# A helical minibinder against superoxide dismutase

The starting design was a 75-residue minibinder against a superoxide dismutase from Eubacteriales.

Target sequence: MNEHYPFKLTPLPYPCDALEPYIDKLTVEVHHDRHQAGYVKKLNEALADCPDYHCWSLEQLICGCAQLPPNIRRDVYRNACGVWTHELYFDCMTPNQTAPHPCGRLAQAIDKCFCSFDRFRDVFTQTAAARFGSGWAWLACAPDGGLRVFSTPNQDTPLTRGLRPILCVDVWEHAYYLKYMNLRADYLDAWWHIVDWQFAEENYIFETGGKKC

Starting design: QTLKEFKDEVKEELKDTPKDEKIKKFIDALDKYEDFMEEVQENLDEDDEEALEEAKELQEEMLEFFADVLKVIKQ

Every structure and binding outcome here was computed, and none was measured.

The binder sat on the target through its second and third helices. On helix 3, Phe65, Val69, Val72 and Ile73 covered a hydrophobic patch formed by target Leu26, Val30 and Leu178, while Glu61 and Met62 met the stretch from target Trp172 to Tyr177. Helix 2 rested against target Tyr177, Leu178 and Met181. Each trial modified the best design so far, called the incumbent.

## Helix 3 and the C-terminal end

The first trial made the replacement Glu61Asn in binder helix 3, where the glutamate lay against target Trp172 and hydrogen-bonded to His174. Predicted affinity was maintained, and the starting design remained the incumbent. Asparagine kept both interactions, suggesting that a neutral polar group could serve here.

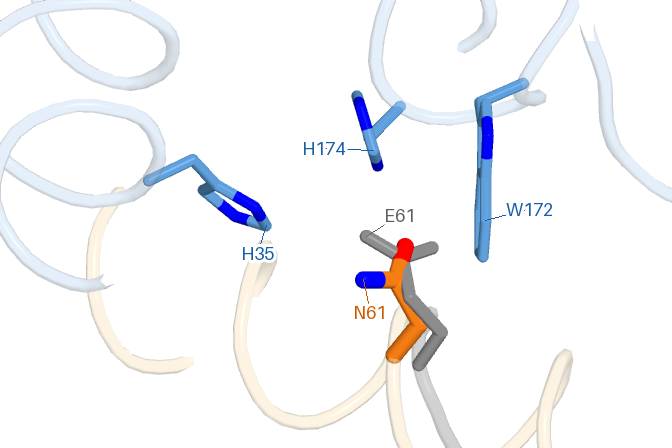
Glu61Asn, with the old side chain in gray, the new one in orange, and target His35, Trp172 and His174 in blue. Only one of the repeated predictions is pictured each time, with dashes for its possible hydrogen bonds; a bond that most other predictions lack is treated as absent in the text.

Val72Ala shortened a side chain near the end of helix 3 that rested on target Leu26 and Val30. The variant was expected to bind less tightly than the incumbent and was dropped. Alanine only grazed Leu26, and binder Val69 also lost contact with Val30. A lone methyl group probably left too much of the patch uncovered.

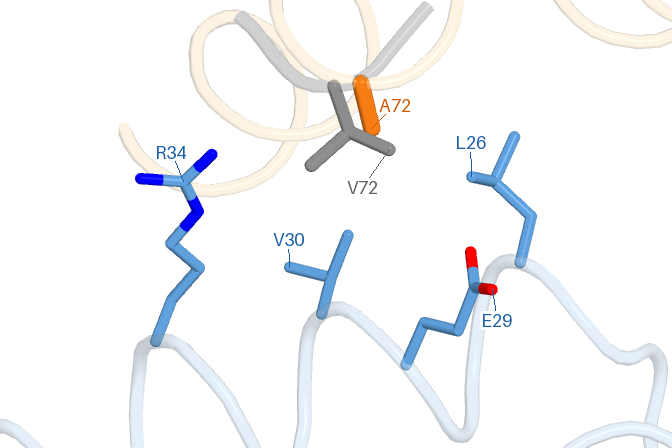
Val72Ala beside target Leu26, Glu29, Val30 and Arg34.

The next trial paired Phe36Ile in helix 2 with Gln75Met at the C-terminus. The phenylalanine had brushed target Glu173, Tyr177 and Asn182, and the glutamine just reached target Arg34. The computed consequence for complex formation was a large loss, and the pair was discarded. The variant could not be placed reliably on the target. The light original contacts did not explain this, and neither replacement could be singled out.

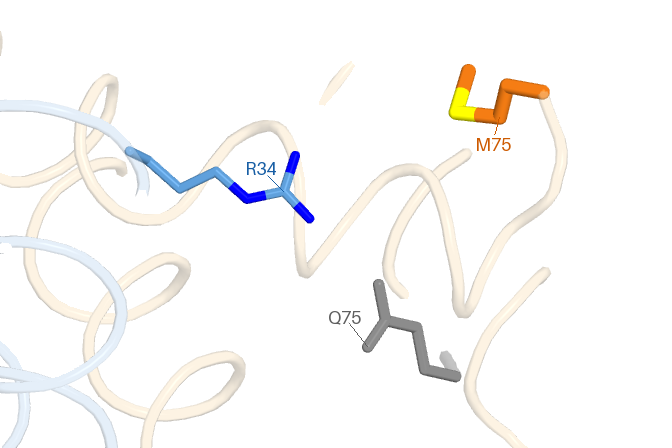
Gln75Met near target Arg34, with the variant superimposed on the earlier design's pose.

## Around target Leu178, Arg34 and Phe132

Ala29Gln lengthened a helix 2 residue that sat against target Leu178. With this replacement, binding was expected to increase, and the variant became the incumbent. Glutamine retained the packing and added a hydrogen bond to the backbone of Leu178, which alanine's side chain could not offer. Binder Tyr33 gained hydrogen bonds to target Glu173 and Tyr177, and binder Phe66 settled against Tyr177, although Lys32 drew away from target Met181. The new polar anchor may have seated helix 2 more favorably.

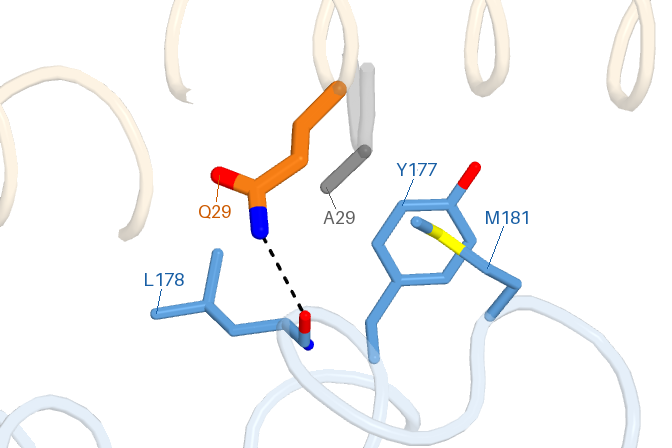
Ala29Gln with target Tyr177, Leu178 and Met181.

Ala51Asn and Lys71Glu came together, toward opposite ends of helix 3. The alanine had scarcely reached target Phe132, while the lysine lay against the similarly charged target Arg34. The prediction was a better binder, and both replacements were carried forward. Asn51 and the binder's loop residue Leu44 now packed against Phe132, Glu71 touched Arg34 only lightly, and Gln29 gained a backbone hydrogen bond with target Tyr177. Added packing and relief of charge repulsion were both plausible causes, which this trial could not separate.

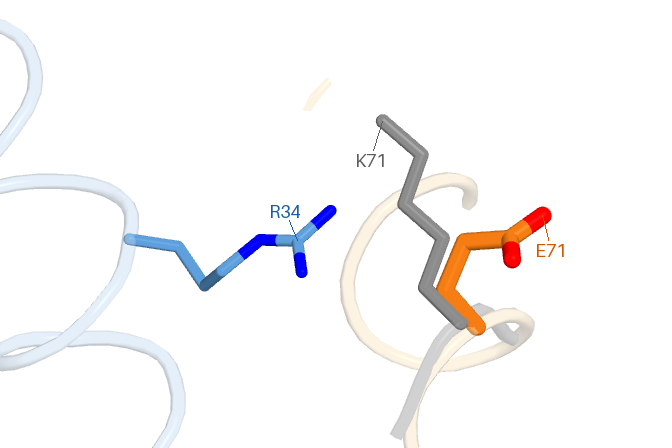
Lys71Glu next to target Arg34.

Val69Lys changed a helix 3 residue nestled among target Leu26, Val30 and Leu178. Contact with the target was predicted to weaken greatly, so valine stayed. No dependable bound arrangement emerged. The likely cause was the cost of taking a charged group out of water and surrounding it with hydrocarbon.

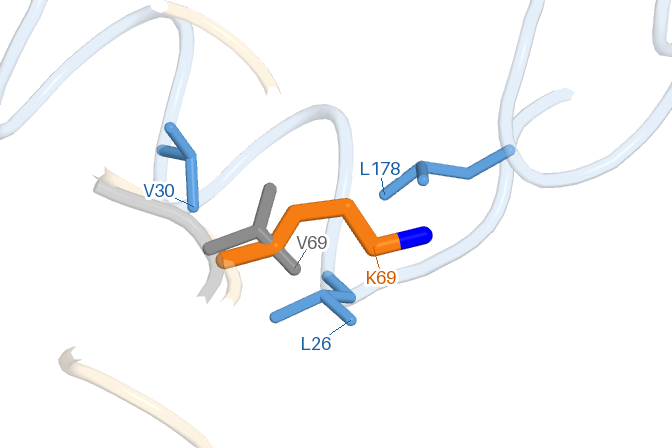
Val69Lys among target Leu26, Val30 and Leu178, with the variant overlaid on the earlier design's pose.

Lys32Val in helix 2 was combined with Leu44Ile in the following loop. The lysine had skimmed target Tyr177 and Met181, and the leucine leaned on target Phe132. Modelled affinity held steady, and the incumbent was retained. Val32 packed against Met181, whereas Ile44 made no lasting contact. A gain may have offset a loss, or neither contact may have mattered much.

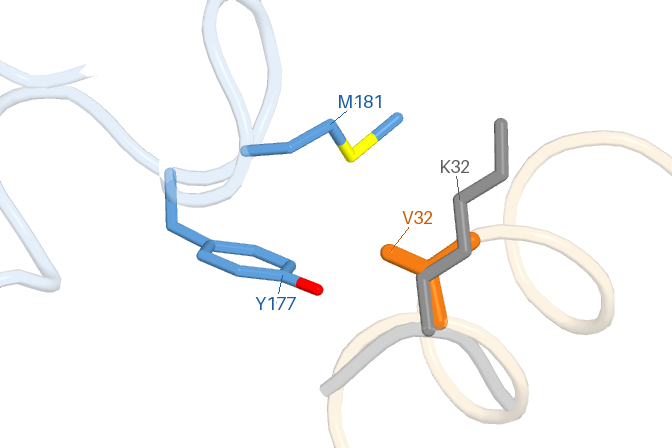
Lys32Val beside target Tyr177 and Met181.

## Helix 3 against the aromatic residues and Arg34

Glu61Leu put a hydrocarbon side chain where the incumbent's glutamate packed against target Trp172. The variant was predicted to bind less tightly and was set aside. Leucine still met Trp172, but binder Leu58 exchanged target Glu173 for Ser134 and Trp172, and Gln29 lost its backbone hydrogen bond with target Tyr177. Since asparagine had been tolerated, the site seemed to prefer a polar group near target His174, even though that hydrogen bond did not appear in every model.

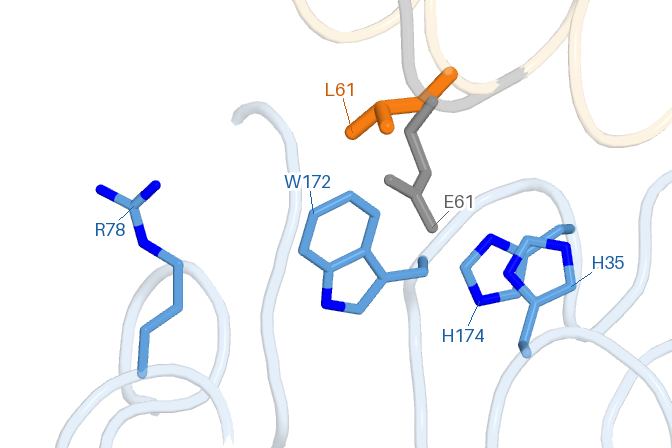
Glu61Leu with target His35, Arg78, Trp172 and His174.

Asn51Gln added a methylene group to the binder amide resting on target Phe132. It made no appreciable difference to predicted complex formation, so asparagine stayed. Glutamine also lay on the ring, while binder Leu44 lost that contact and Glu61 regained its hydrogen bond to target His174. Either amide apparently fitted.

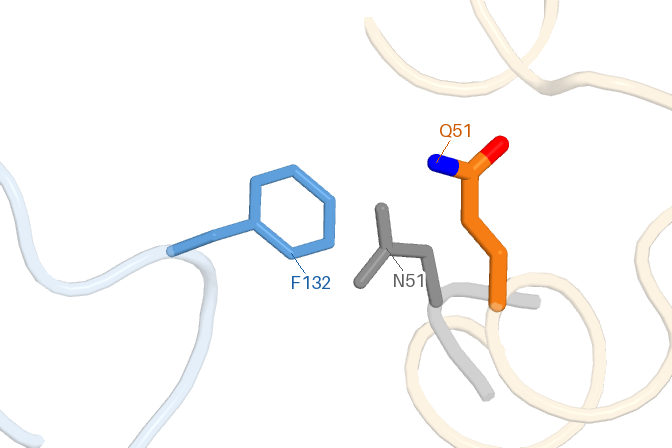
Asn51Gln against target Phe132.

Phe66His replaced the helix 3 ring that leaned on target Tyr177. Binding was expected to fall sharply relative to the incumbent, and the variant was rejected. The prediction gave it no trustworthy position on the target. Histidine, smaller and more polar, may have disrupted the packing against Tyr177 or between the binder's own helices.

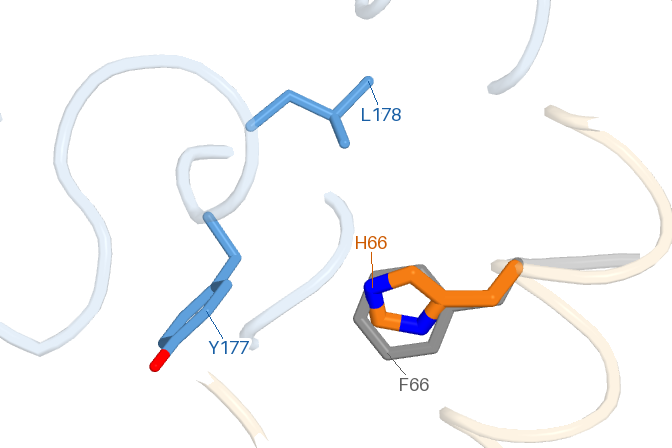
Phe66His near target Tyr177 and Leu178.

Asp68Ile exchanged a helix 3 carboxylate lying against target Arg34 for a branched hydrophobic group. The model indicated a much worse binder, and aspartate was kept. Isoleucine still touched Arg34, and binder Phe65 gained contact with target His35, but Met62 lost target His174 and Ile73 lost target Leu26. Removing a negative charge beside the arginine probably cost an attraction that packing could not replace, and the shifts along the helix may have added to the loss.

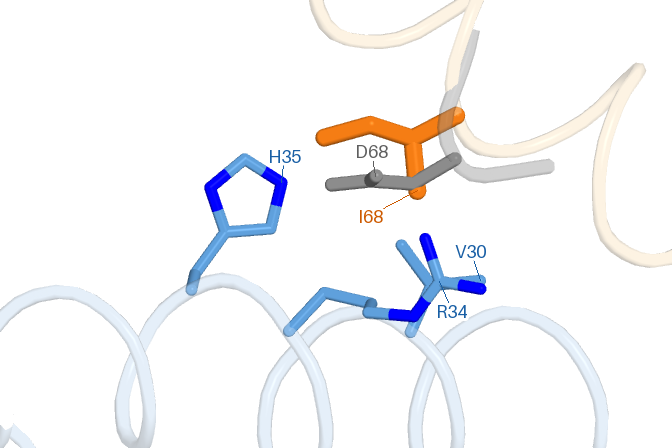
Asp68Ile with target Val30, Arg34 and His35.

## The target's Phe132–Ser134 loop and the hydrophobic patch

Leu58Gln introduced an amide where a helix 3 leucine lay against target Glu173. Contact with the target was predicted to strengthen, and this variant became the incumbent. Glutamine packed against target Gly133 and Glu173 and hydrogen-bonded to Glu173 and the backbone of Ser134. Binder Tyr33 also came to rest on Glu173. A surface of backbone groups and a carboxylate probably suited glutamine because it offered hydrogen-bond partners that leucine could not use.

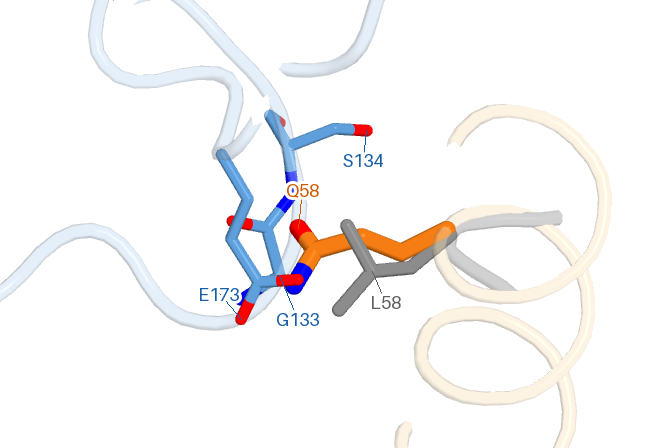
Leu58Gln beside target Gly133, Ser134 and Glu173.

Leu44Gly and Val69Ile were then tried together. The loop leucine had touched target Phe132, and the helix 3 valine target Leu26, Val30 and Leu178. Computed affinity decreased greatly, and neither was kept. Gly44 had no stable contact, and both Ile69 and binder Phe65 lost Leu178. Binder Gln29 and Tyr33 also gave up interactions, despite new packing by Lys32 and Gln58. The larger isoleucine may have lifted the helix, or glycine may have loosened the loop, but neither was tested alone.

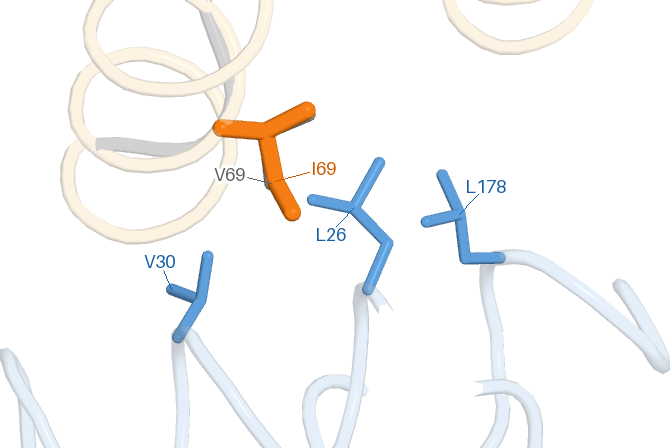
Val69Ile among target Leu26, Val30 and Leu178.

## The periphery and the site at target His174

Phe26Tyr added a hydroxyl to a helix 2 residue with no consistent target contact. The variant was expected to bind about as well as the incumbent and was not adopted. Tyrosine likewise stayed clear of the target, which probably explained the indifference.

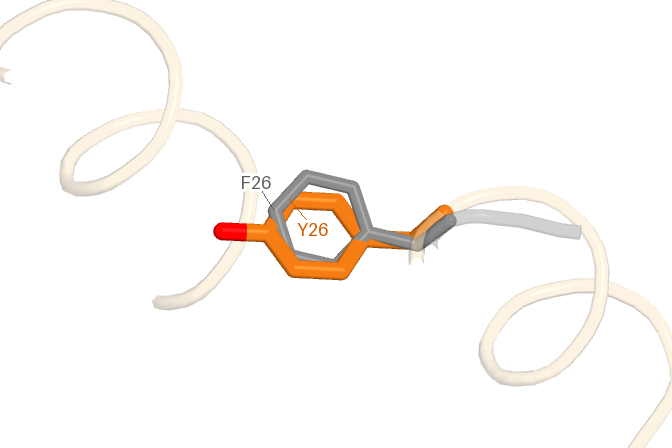
Phe26Tyr, with no target residue near enough to be drawn.

Glu61Asp shortened the helix 3 acid, which by then hydrogen-bonded to target His35 and His174 and packed against Trp172 and His174. The predicted effect on complex formation was a gain, and the replacement was carried forward. Aspartate kept these interactions except the bond to His35. Binder Glu54 gained a hydrogen bond to target Ser134, and Gln58 traded its bond with the Glu173 side chain for bonds to the backbones of target Gly133 and Glu173. The shorter acid may have let the helix settle more closely. Asparagine, similar in length, had brought no gain, so charge may also have mattered, although that trial predated Gln58 and the other retained replacements.

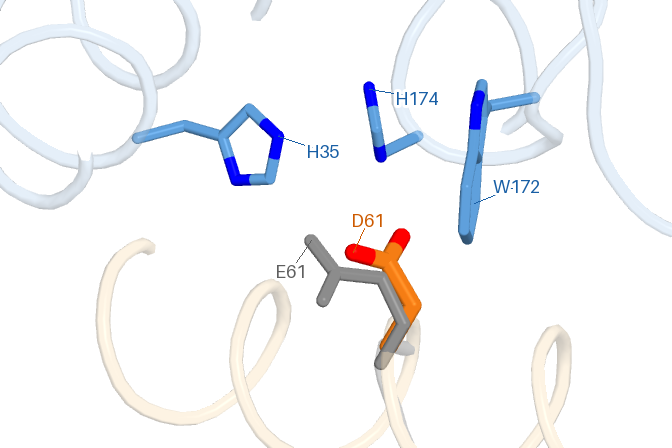
Glu61Asp with target His35, Trp172 and His174.

Lys19Pro altered a binder loop residue that made no sustained contact with the target. Binding was expected to stay level, and the incumbent stood. Proline also remained off the interface, and the loop apparently tolerated its more restricted backbone.

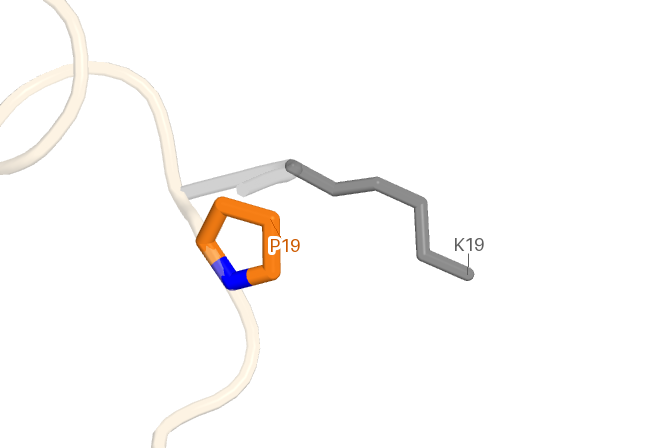
Lys19Pro, with no target residue close enough to appear.

## The interface as a whole

The best design carried Ala29Gln, Ala51Asn, Leu58Gln, Glu61Asp and Lys71Glu. It was predicted to bind far better than the starting design, through a confidently modelled interface.

Final design: QTLKEFKDEVKEELKDTPKDEKIKKFIDQLDKYEDFMEEVQENLDEDDEENLEEAKEQQEDMLEFFADVLEVIKQ

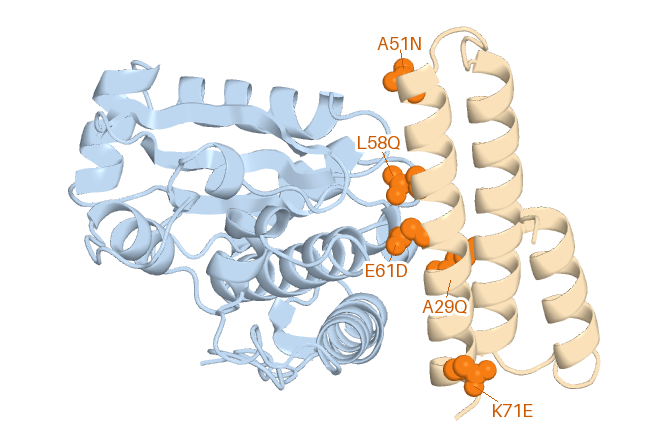
The final complex, with the target in pale blue, the binder in pale orange, and side chains that differ from the start as orange spheres.

The predictions favored a closely fitted hydrophobic face on helix 3. Binder Phe65, Val69, Val72 and Ile73 covered target Leu26, Val30 and Leu178, while Met62 and Phe66, joined by Tyr33 from helix 2, met target Tyr177. Beside this face they favored polar side chains with specific partners: glutamine at binder positions 29 and 58 to reach target backbone groups, and aspartate at 61 for target His174. Near target Arg34 they favored keeping Asp68. Glu71 there and an amide at position 51, against target Phe132, were supported only as a pair.

The predictions argued against a charge at binder position 69, alanine at 72, histidine at 66, and hydrophobic replacements for the acids at 61 and 68. They also disfavored Phe36Ile with Gln75Met, and Leu44Gly with Val69Ile. The replacements at positions 19 and 26, away from the target, left predicted binding about the same.